# Editing a nanobody against an archaeal thioredoxin

The target is an archaeal thioredoxin, a member of a family of small proteins that reduce disulfide bonds. The site in question spans a stretch of strand and the neighbouring helices and loops, where acidic and basic side chains lie among nonpolar ones.

Target sequence: MSNLPAFSEPLENFLNKKGTLEEYLIVDFWAPWCMPCRVLDPVVEELSNDYRGKIGFYQIDADVHPKIAREYEVLGIPTLAFLKADNGKYSVEELGRIVGVQPKHRIEEKIKEYFYS

Starting nanobody: QVQLVESGGGLVQAGGTLKLSCAASGSTSGIYRMAWYRQAPGKQRELVASITRSGNTKYADSVKGRFTISKDNAENTLYLRMNSLKPEDTAVYYCKAEALRGGESYAYWGQGTQVTVSS

Computed backbone of the complex, before any changes:
Amino acid sequence: MSNLPAFSEPLENFLNKKGTLEEYLIVDFWAPWCMPCRVLDPVVEELSNDYRGKIGFYQIDADVHPKIAREYEVLGIPTLAFLKADNGKYSVEELGRIVGVQPKHRIEEKIKEYFYS
Amino acid sequence: QVQLVESGGGLVQAGGTLKLSCAASGSTSGIYRMAWYRQAPGKQRELVASITRSGNTKYADSVKGRFTISKDNAENTLYLRMNSLKPEDTAVYYCKAEALRGGESYAYWGQGTQVTVSS
């Protein structure tokens, strides 16, 4: 289990309550019973440290929050959703996602593709 | 490969109605969300509405209550019904499909269809 900050509501609800999000976000959809999620946790934690101040890393427990997972059409776990927030418009756009475990360098390639290309 | 073809755009007077269609073809089985985006001259492309495979919808605040996104899974067609059109709705409207293949997502875009709302 990673130590990422967690959401218990859709991200646009958080923005509408005048919360602030980083422009670029990665949200990890996971559950306690998910063995592959345990494998991914240390990788995502390393990335969160590498991109501190640039990318917000968050987690959503899909077992506790199945309606949120359904709203994002989470088809399997772990899922890493790559999101762009617009705090001025209170909106969040998904740029892409990864389902399943991936090595760090492949996730970094997707960060570059979705956020910095 | 997914191909998207939009239709139904045109010129309409303020207060009018249009219905946009987006026909999807090719390898459509992996599509988990479809969406309409729009881009007005000099502005960034913006999300108008989205619908997931299971039917969850989202709308931009500027169109909520006026626009309705829907889909016909049997025909692989996405719709946008636009009521109470305003001049600020004038834009090129793009269809987007997001598909999952091998654990990674891919985005596909249509060519766009022009909607012009005159006063």

Residues are numbered sequentially along each chain, with no antibody scheme. All structures and binding effects described here are model predictions, not experimental findings. Each mutant carries one edit to the nanobody and is compared with the working design, the best sequence so far.

## 1. Arginine 33 to glycine

Arg33, in the binder's first recognition loop (CDR1), rests against target Glu94 and forms a salt bridge with it, while lying near the like charge of target Arg97. With glycine here, the mutant ranks far lower, and the model cannot place it reliably. Losing the positive charge near Glu94 may be costly in this design, or glycine may loosen the loop.

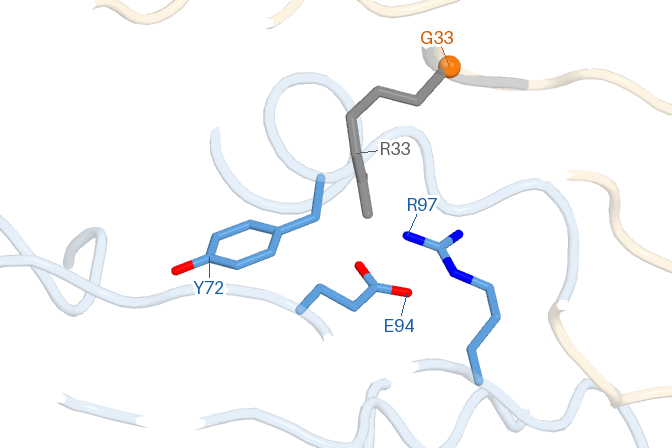
Arginine 33 (gray) to glycine (orange), overlaid on the working design's pose, with target Tyr72, Glu94 and Arg97 in blue. Dashes in these pictures mark polar contacts in a single prediction; only those that persist from model to model count as bonds in the text.

## 2. Serine 54 to glutamate

Ser54 in CDR2 makes hydrogen bonds to target Glu73 through both backbone and side chain. Changing it to glutamate is expected to hurt. The new residue still touches Glu73, but the hydrogen bonds are gone and two negative charges sit close together, which probably accounts for the drop.

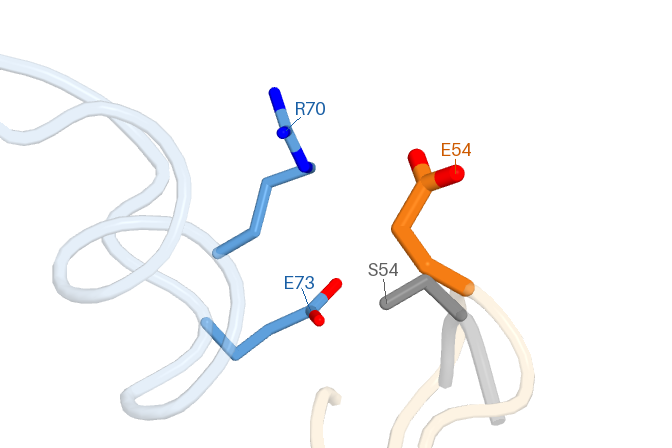
Serine 54 to glutamate, beside target Arg70 and Glu73.

## 3. Serine 105 to threonine

In CDR3, Ser105 lies against target Gly96 and Arg97, hydrogen bonding to the Arg97 backbone and to target Tyr114. The threonine mutant scores far below the working design, and no dependable complex emerges. Threonine keeps the hydroxyl but adds a methyl branch, for which there may be no room so close to the target's backbone.

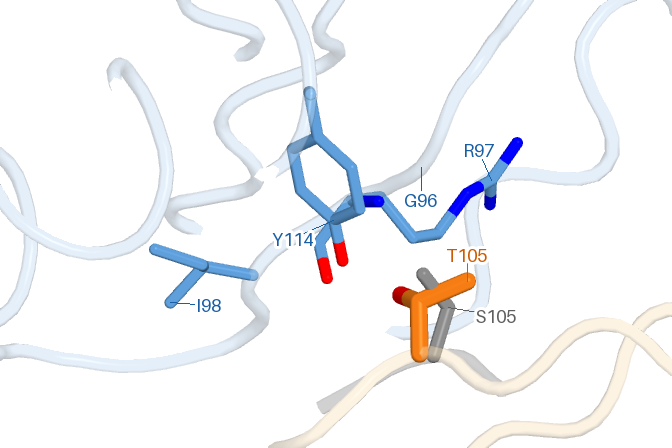
Serine 105 to threonine, overlaid on the working design's pose near target Gly96, Arg97 and Tyr114.

## 4. Glycine 103 to leucine

Gly103 in CDR3 shares a main-chain hydrogen bond with target Val99. With leucine, the nanobody is much less likely to bind, by the model. That bond survives, but elsewhere binder Tyr37 loses its hydrogen bond to target Glu93, and binder Arg33 and Ser105 lose close contact with target Glu94 and Gly96, respectively. Glycine may permit a loop shape that seats the rest of the interface.

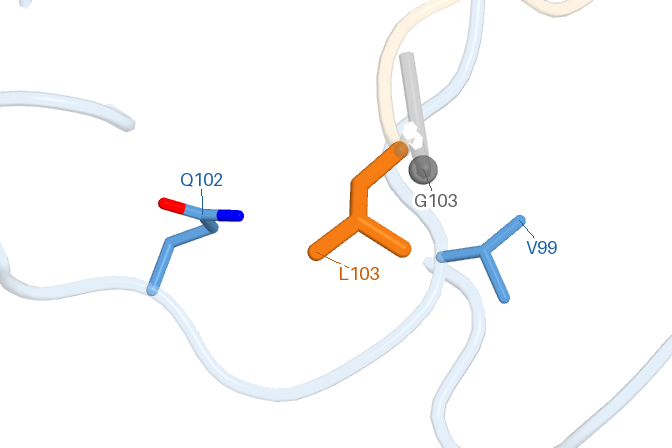
Glycine 103 to leucine, with target Val99 and Gln102.

## 5. Tyrosine 32 to valine

Tyr32 in CDR1 touches target Glu73, Leu75 and Arg97 and hydrogen bonds to target Glu94. Valine ranks far lower, leaving the nanobody's position uncertain. A short side chain with no hydroxyl presumably cannot span this patch as tyrosine does.

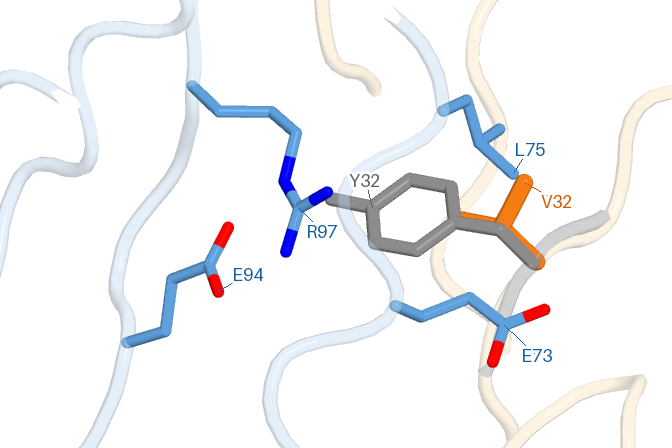
Tyrosine 32 to valine, overlaid on the working design's pose among target Glu73, Leu75, Glu94 and Arg97.

## 6. Glutamate 104 to aspartate

Glu104 in CDR3 forms salt bridges with Arg106 and Lys110 on a target helix and lies along the lysine. Shortening it to aspartate is expected to hurt badly. The bridge to Arg106 remains, but contact with Lys110 disappears. Since the charge is unchanged, reach is the likely issue: aspartate is one methylene group shorter.

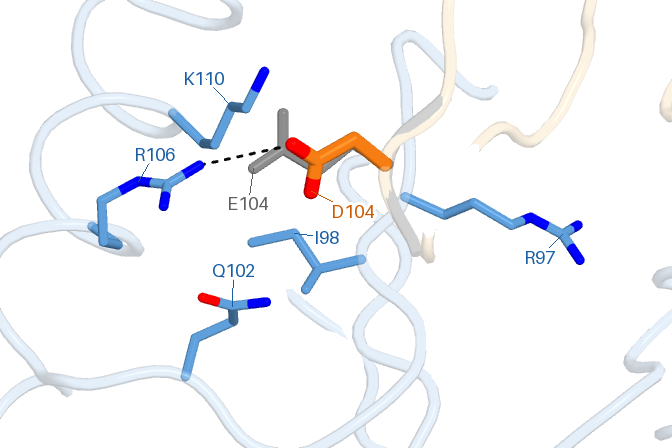
Glutamate 104 to aspartate, with target Gln102, Arg106 and Lys110.

## 7. Leucine 100 to tyrosine

Leu100 in CDR3 nestles against target Arg97 and Val99. Tyrosine in its place scores far below the working design. The model finds no convincing arrangement for the pair, perhaps because a long, rigid ring with a polar tip fits poorly where leucine sat.

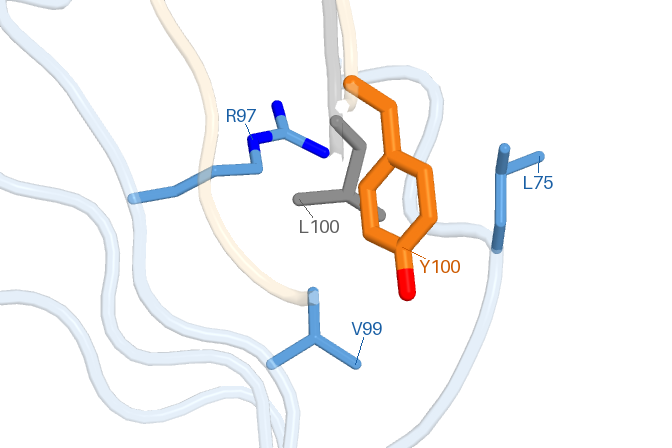
Leucine 100 to tyrosine, near target Leu75, Arg97 and Val99.

## 8. Serine 54 to tryptophan

This edit swaps binder Ser54, a hydrogen-bond partner of target Glu73, for the largest side chain. By the model, the mutant is far less likely to bind, and its placement is unresolved. Tryptophan removes the hydroxyl and may also keep CDR2 from approaching Glu73 closely.

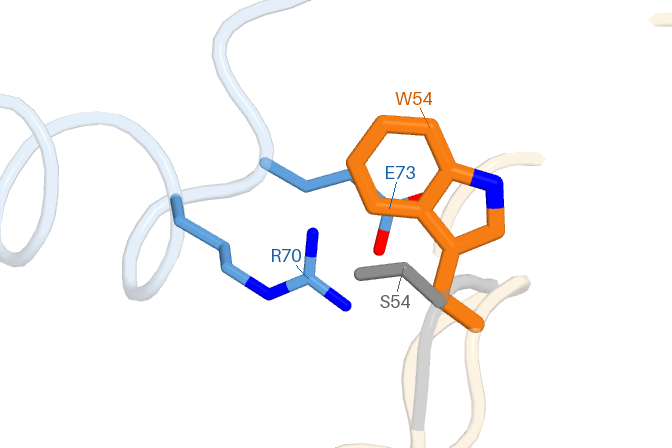
Serine 54 to tryptophan, with target Arg70 and Glu73.

## 9. Arginine 33 to tyrosine

Binder Arg33, salt-bridged to target Glu94, now gives way to a neutral aromatic residue. The mutant ranks far lower and has no well-defined position on the target. Bulk alone apparently cannot stand in for arginine in this design, though the cost could come from either the lost charge or the ring's shape.

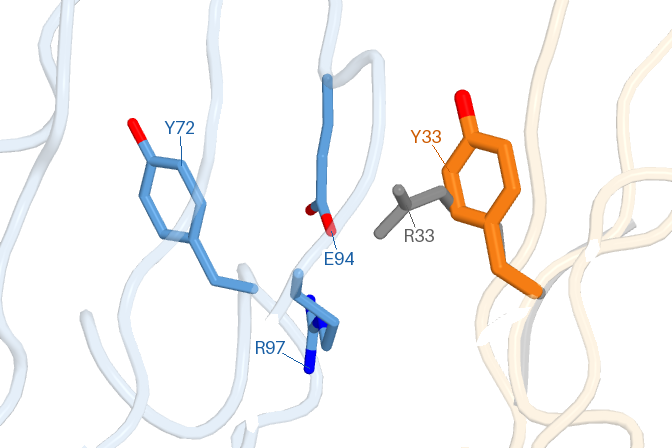
Arginine 33 to tyrosine, overlaid on the working design's pose beside target Tyr72, Glu94 and Arg97.

## 10. Serine 105 to aspartate

Aspartate replaces binder Ser105, which hydrogen bonds to the target's Arg97 backbone and Tyr114. The edit is expected to hurt greatly, and the model offers no trustworthy complex. A carboxylate is larger than a hydroxyl, cannot donate a hydrogen bond and is costly to bury, any of which could matter here.

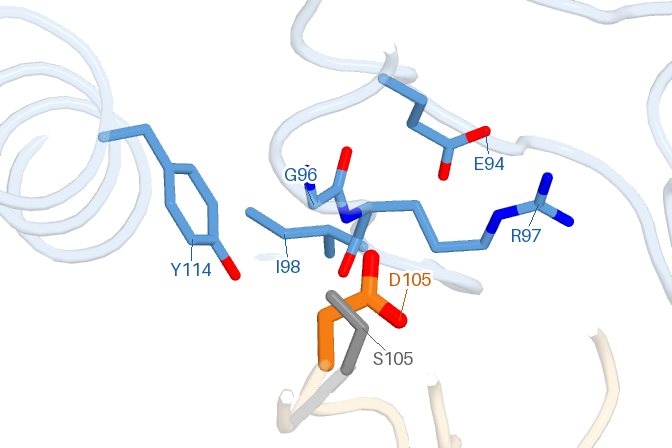
Serine 105 to aspartate, overlaid on the working design's pose with target Gly96, Arg97 and Tyr114.

## 11. Asparagine 56 to tyrosine

Asn56 in CDR2 leans on target Glu71, in a helix. The tyrosine mutant scores above the working design. Tyr56 touches the same residue, so the contacts offer no clear explanation, although a ring may cover more of the helix surface. The edit is carried forward into the working design.

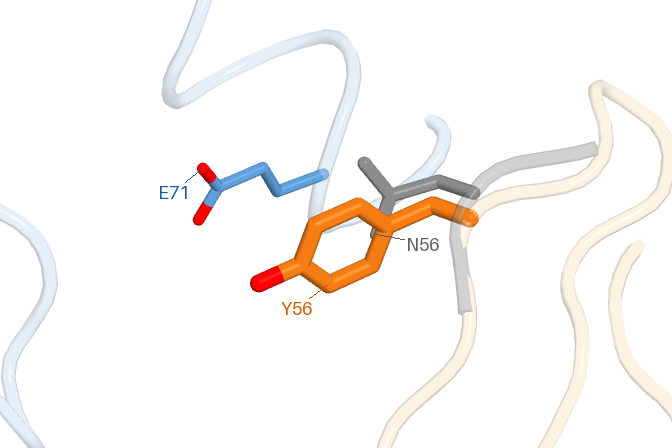
Asparagine 56 to tyrosine, next to target Glu71.

## 12. Serine 54 to arginine

Here a long, positive side chain replaces binder Ser54, which hydrogen bonds to target Glu73. The mutant ranks far lower. Arg54 does form a salt bridge with Glu73, and touches both it and target Arg70, but serine's hydrogen bonds are lost and the nanobody shifts on the target. Together with glutamate and tryptophan, this suggests that small size and hydrogen-bond geometry matter more here than complementary charge.

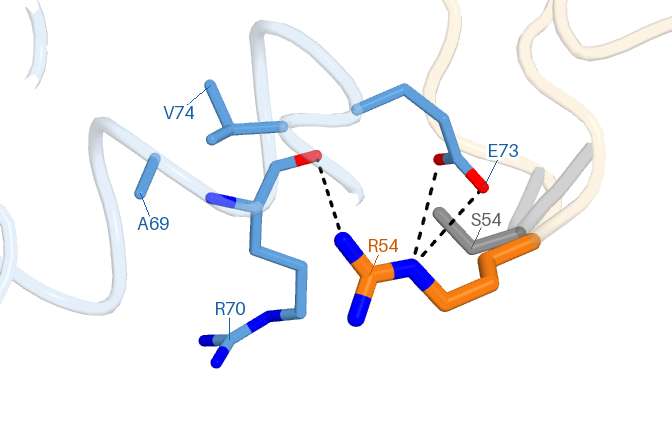
Serine 54 to arginine, with target Ala69, Arg70, Glu73 and Val74.

## 13. Serine 105 to tyrosine

Binder Ser105, tucked against target Gly96 and Arg97 and bonded to target Tyr114, becomes tyrosine. The model rates this mutant much less likely to bind and cannot settle on where it sits. Threonine, aspartate and tyrosine differ in chemistry but are all larger than serine, so crowding is the simplest shared explanation.

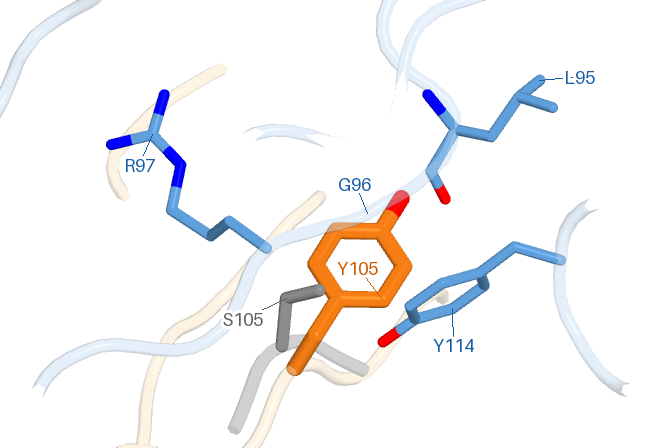
Serine 105 to tyrosine, overlaid on the working design's pose near target Leu95, Gly96, Arg97 and Tyr114.

## 14. Glutamate 98 to leucine

Glu98 in CDR3 sits close to target Glu94, which is also negative. Changing it to leucine is expected to help, and the edit joins tyrosine 56 in the working design.

Leu98 fits against target Glu94 and Leu95. Elsewhere, binder Tyr32, Leu47 and Tyr56 gain close contact with target Glu94, Glu93 and Arg70, respectively, while binder Ser105 loses a hydrogen bond to target Tyr114. The gain could come from relieving charge repulsion, from the added packing, or from both.

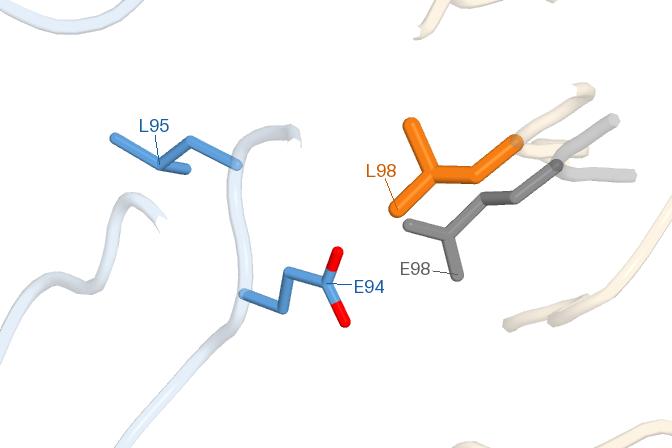
Glutamate 98 to leucine, beside target Glu94 and Leu95.

## 15. Arginine 33 to serine

Binder Arg33 still pairs with target Glu94 and lies near target Arg97. The serine mutant ranks about level with the working design, which keeps arginine. Ser33 makes no lasting contact with the target, so the salt bridge appears dispensable in this setting.

Glycine and tyrosine were tried while the binder still had Glu98, when arginine may have offset the neighbouring negative charges. Serine might also simply suit the loop better than they do. Because both the substitute and the surrounding sequence differ, these explanations cannot be separated.

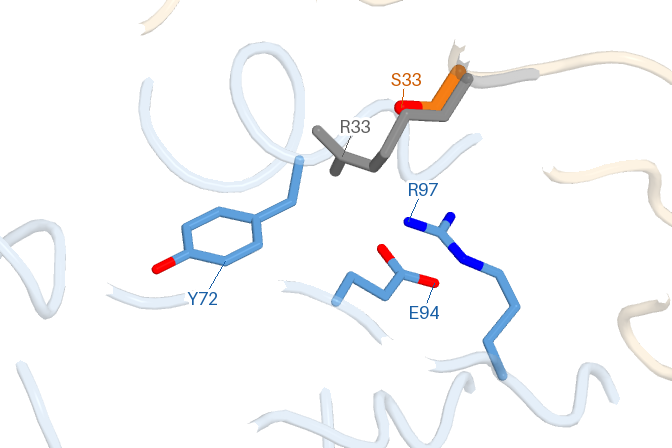
Arginine 33 to serine, with target Tyr72, Glu94 and Arg97.

## 16. Leucine 98 to glycine

This edit removes the side chain of binder Leu98, which touches target Glu94 and Leu95. The mutant scores below the working design. Gly98 has no persistent contact with the target, and binder Tyr56 loses touch with target Arg70, although binder Ser105 regains its bond to target Tyr114. Lost packing or a more flexible backbone could be responsible.

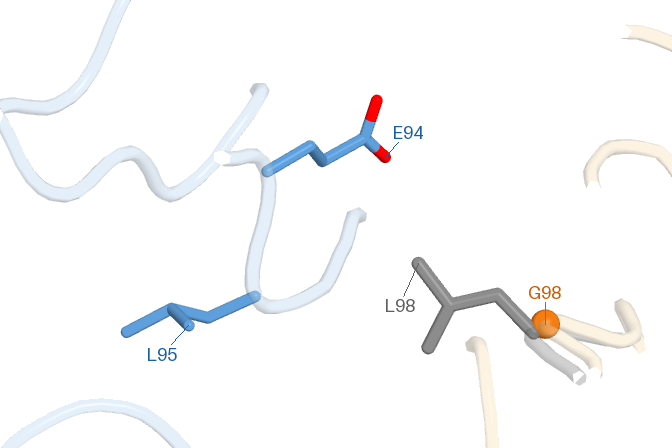
Leucine 98 to glycine, near target Glu94 and Leu95.

## 17. Leucine 98 to serine

A small polar residue now replaces binder Leu98 at its spot against target Glu94 and Leu95. The edit is expected to make little difference, and leucine stays. Ser98 does not consistently touch the target, and the contacts that binder Tyr32, Leu47 and Tyr56 gained with leucine vanish. In exchange, binder Ser105 gains contact with target Arg97 and a hydrogen bond to target Tyr114.

Since serine roughly matches leucine, the benefit at this position probably comes mostly from removing the negative charge. Glycine's penalty may then reflect flexibility more than lost packing.

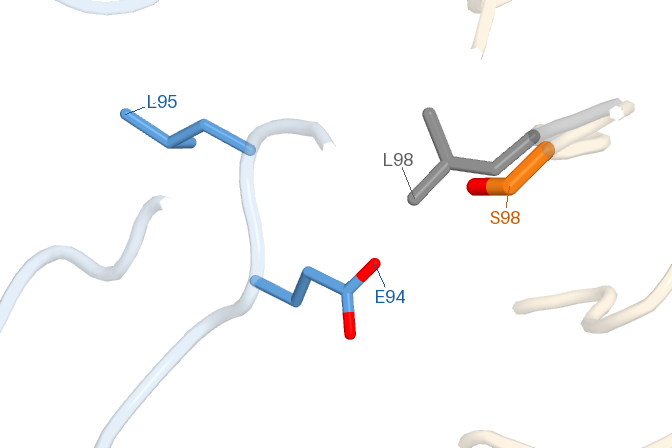
Leucine 98 to serine, with target Glu94 and Leu95.

## The final design

The best design is mutant 14, which carries asparagine 56 to tyrosine and glutamate 98 to leucine. It ranks far higher than the starting nanobody, and the model is confident of its interface.

Final nanobody: QVQLVESGGGLVQAGGTLKLSCAASGSTSGIYRMAWYRQAPGKQRELVASITRSGYTKYADSVKGRFTISKDNAENTLYLRMNSLKPEDTAVYYCKALALRGGESYAYWGQGTQVTVSS

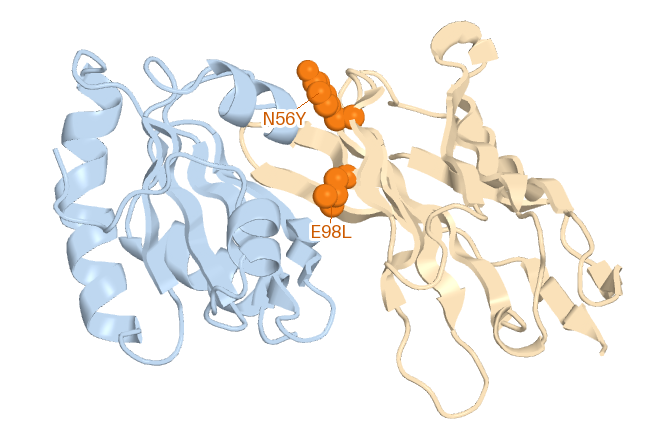
The whole final complex, with the target pale blue, the binder pale orange and the side chains that differ from the start as orange spheres.

## What this target wants from a binder

The predictions favor a CDR3 that hydrogen bonds to the target's backbone at Arg97 and Val99, with glycine at binder position 103 and serine at 105. Nearby, they favor leucine at 100 for packing and a glutamate at 104 long enough to reach both target Arg106 and Lys110.

In the other loops, the model prefers tyrosine at 32 against target Glu94 and Arg97, serine at 54 bonded to target Glu73, and tyrosine at 56 over target Arg70 and Glu71. Binder position 98 does best with an uncharged side chain, either leucine or serine. With leucine there, position 33 accepts serine about as well as arginine.

Other modelled contacts were never edited, so their weight is unknown. Binder Thr52 meets target Glu73, binder Tyr37 and Leu47 meet target Glu93, and binder Glu46 and Lys58 form salt bridges with target Lys89 and Glu12, respectively.

The predictions argue against placing acidic residues beside target Glu73 or Glu94. On the binder, they also disfavor extra bulk at 54, 100, 103 or 105, shorter side chains at 32 or 104, glycine at 98 and, at least while Glu98 is present, glycine or tyrosine at 33.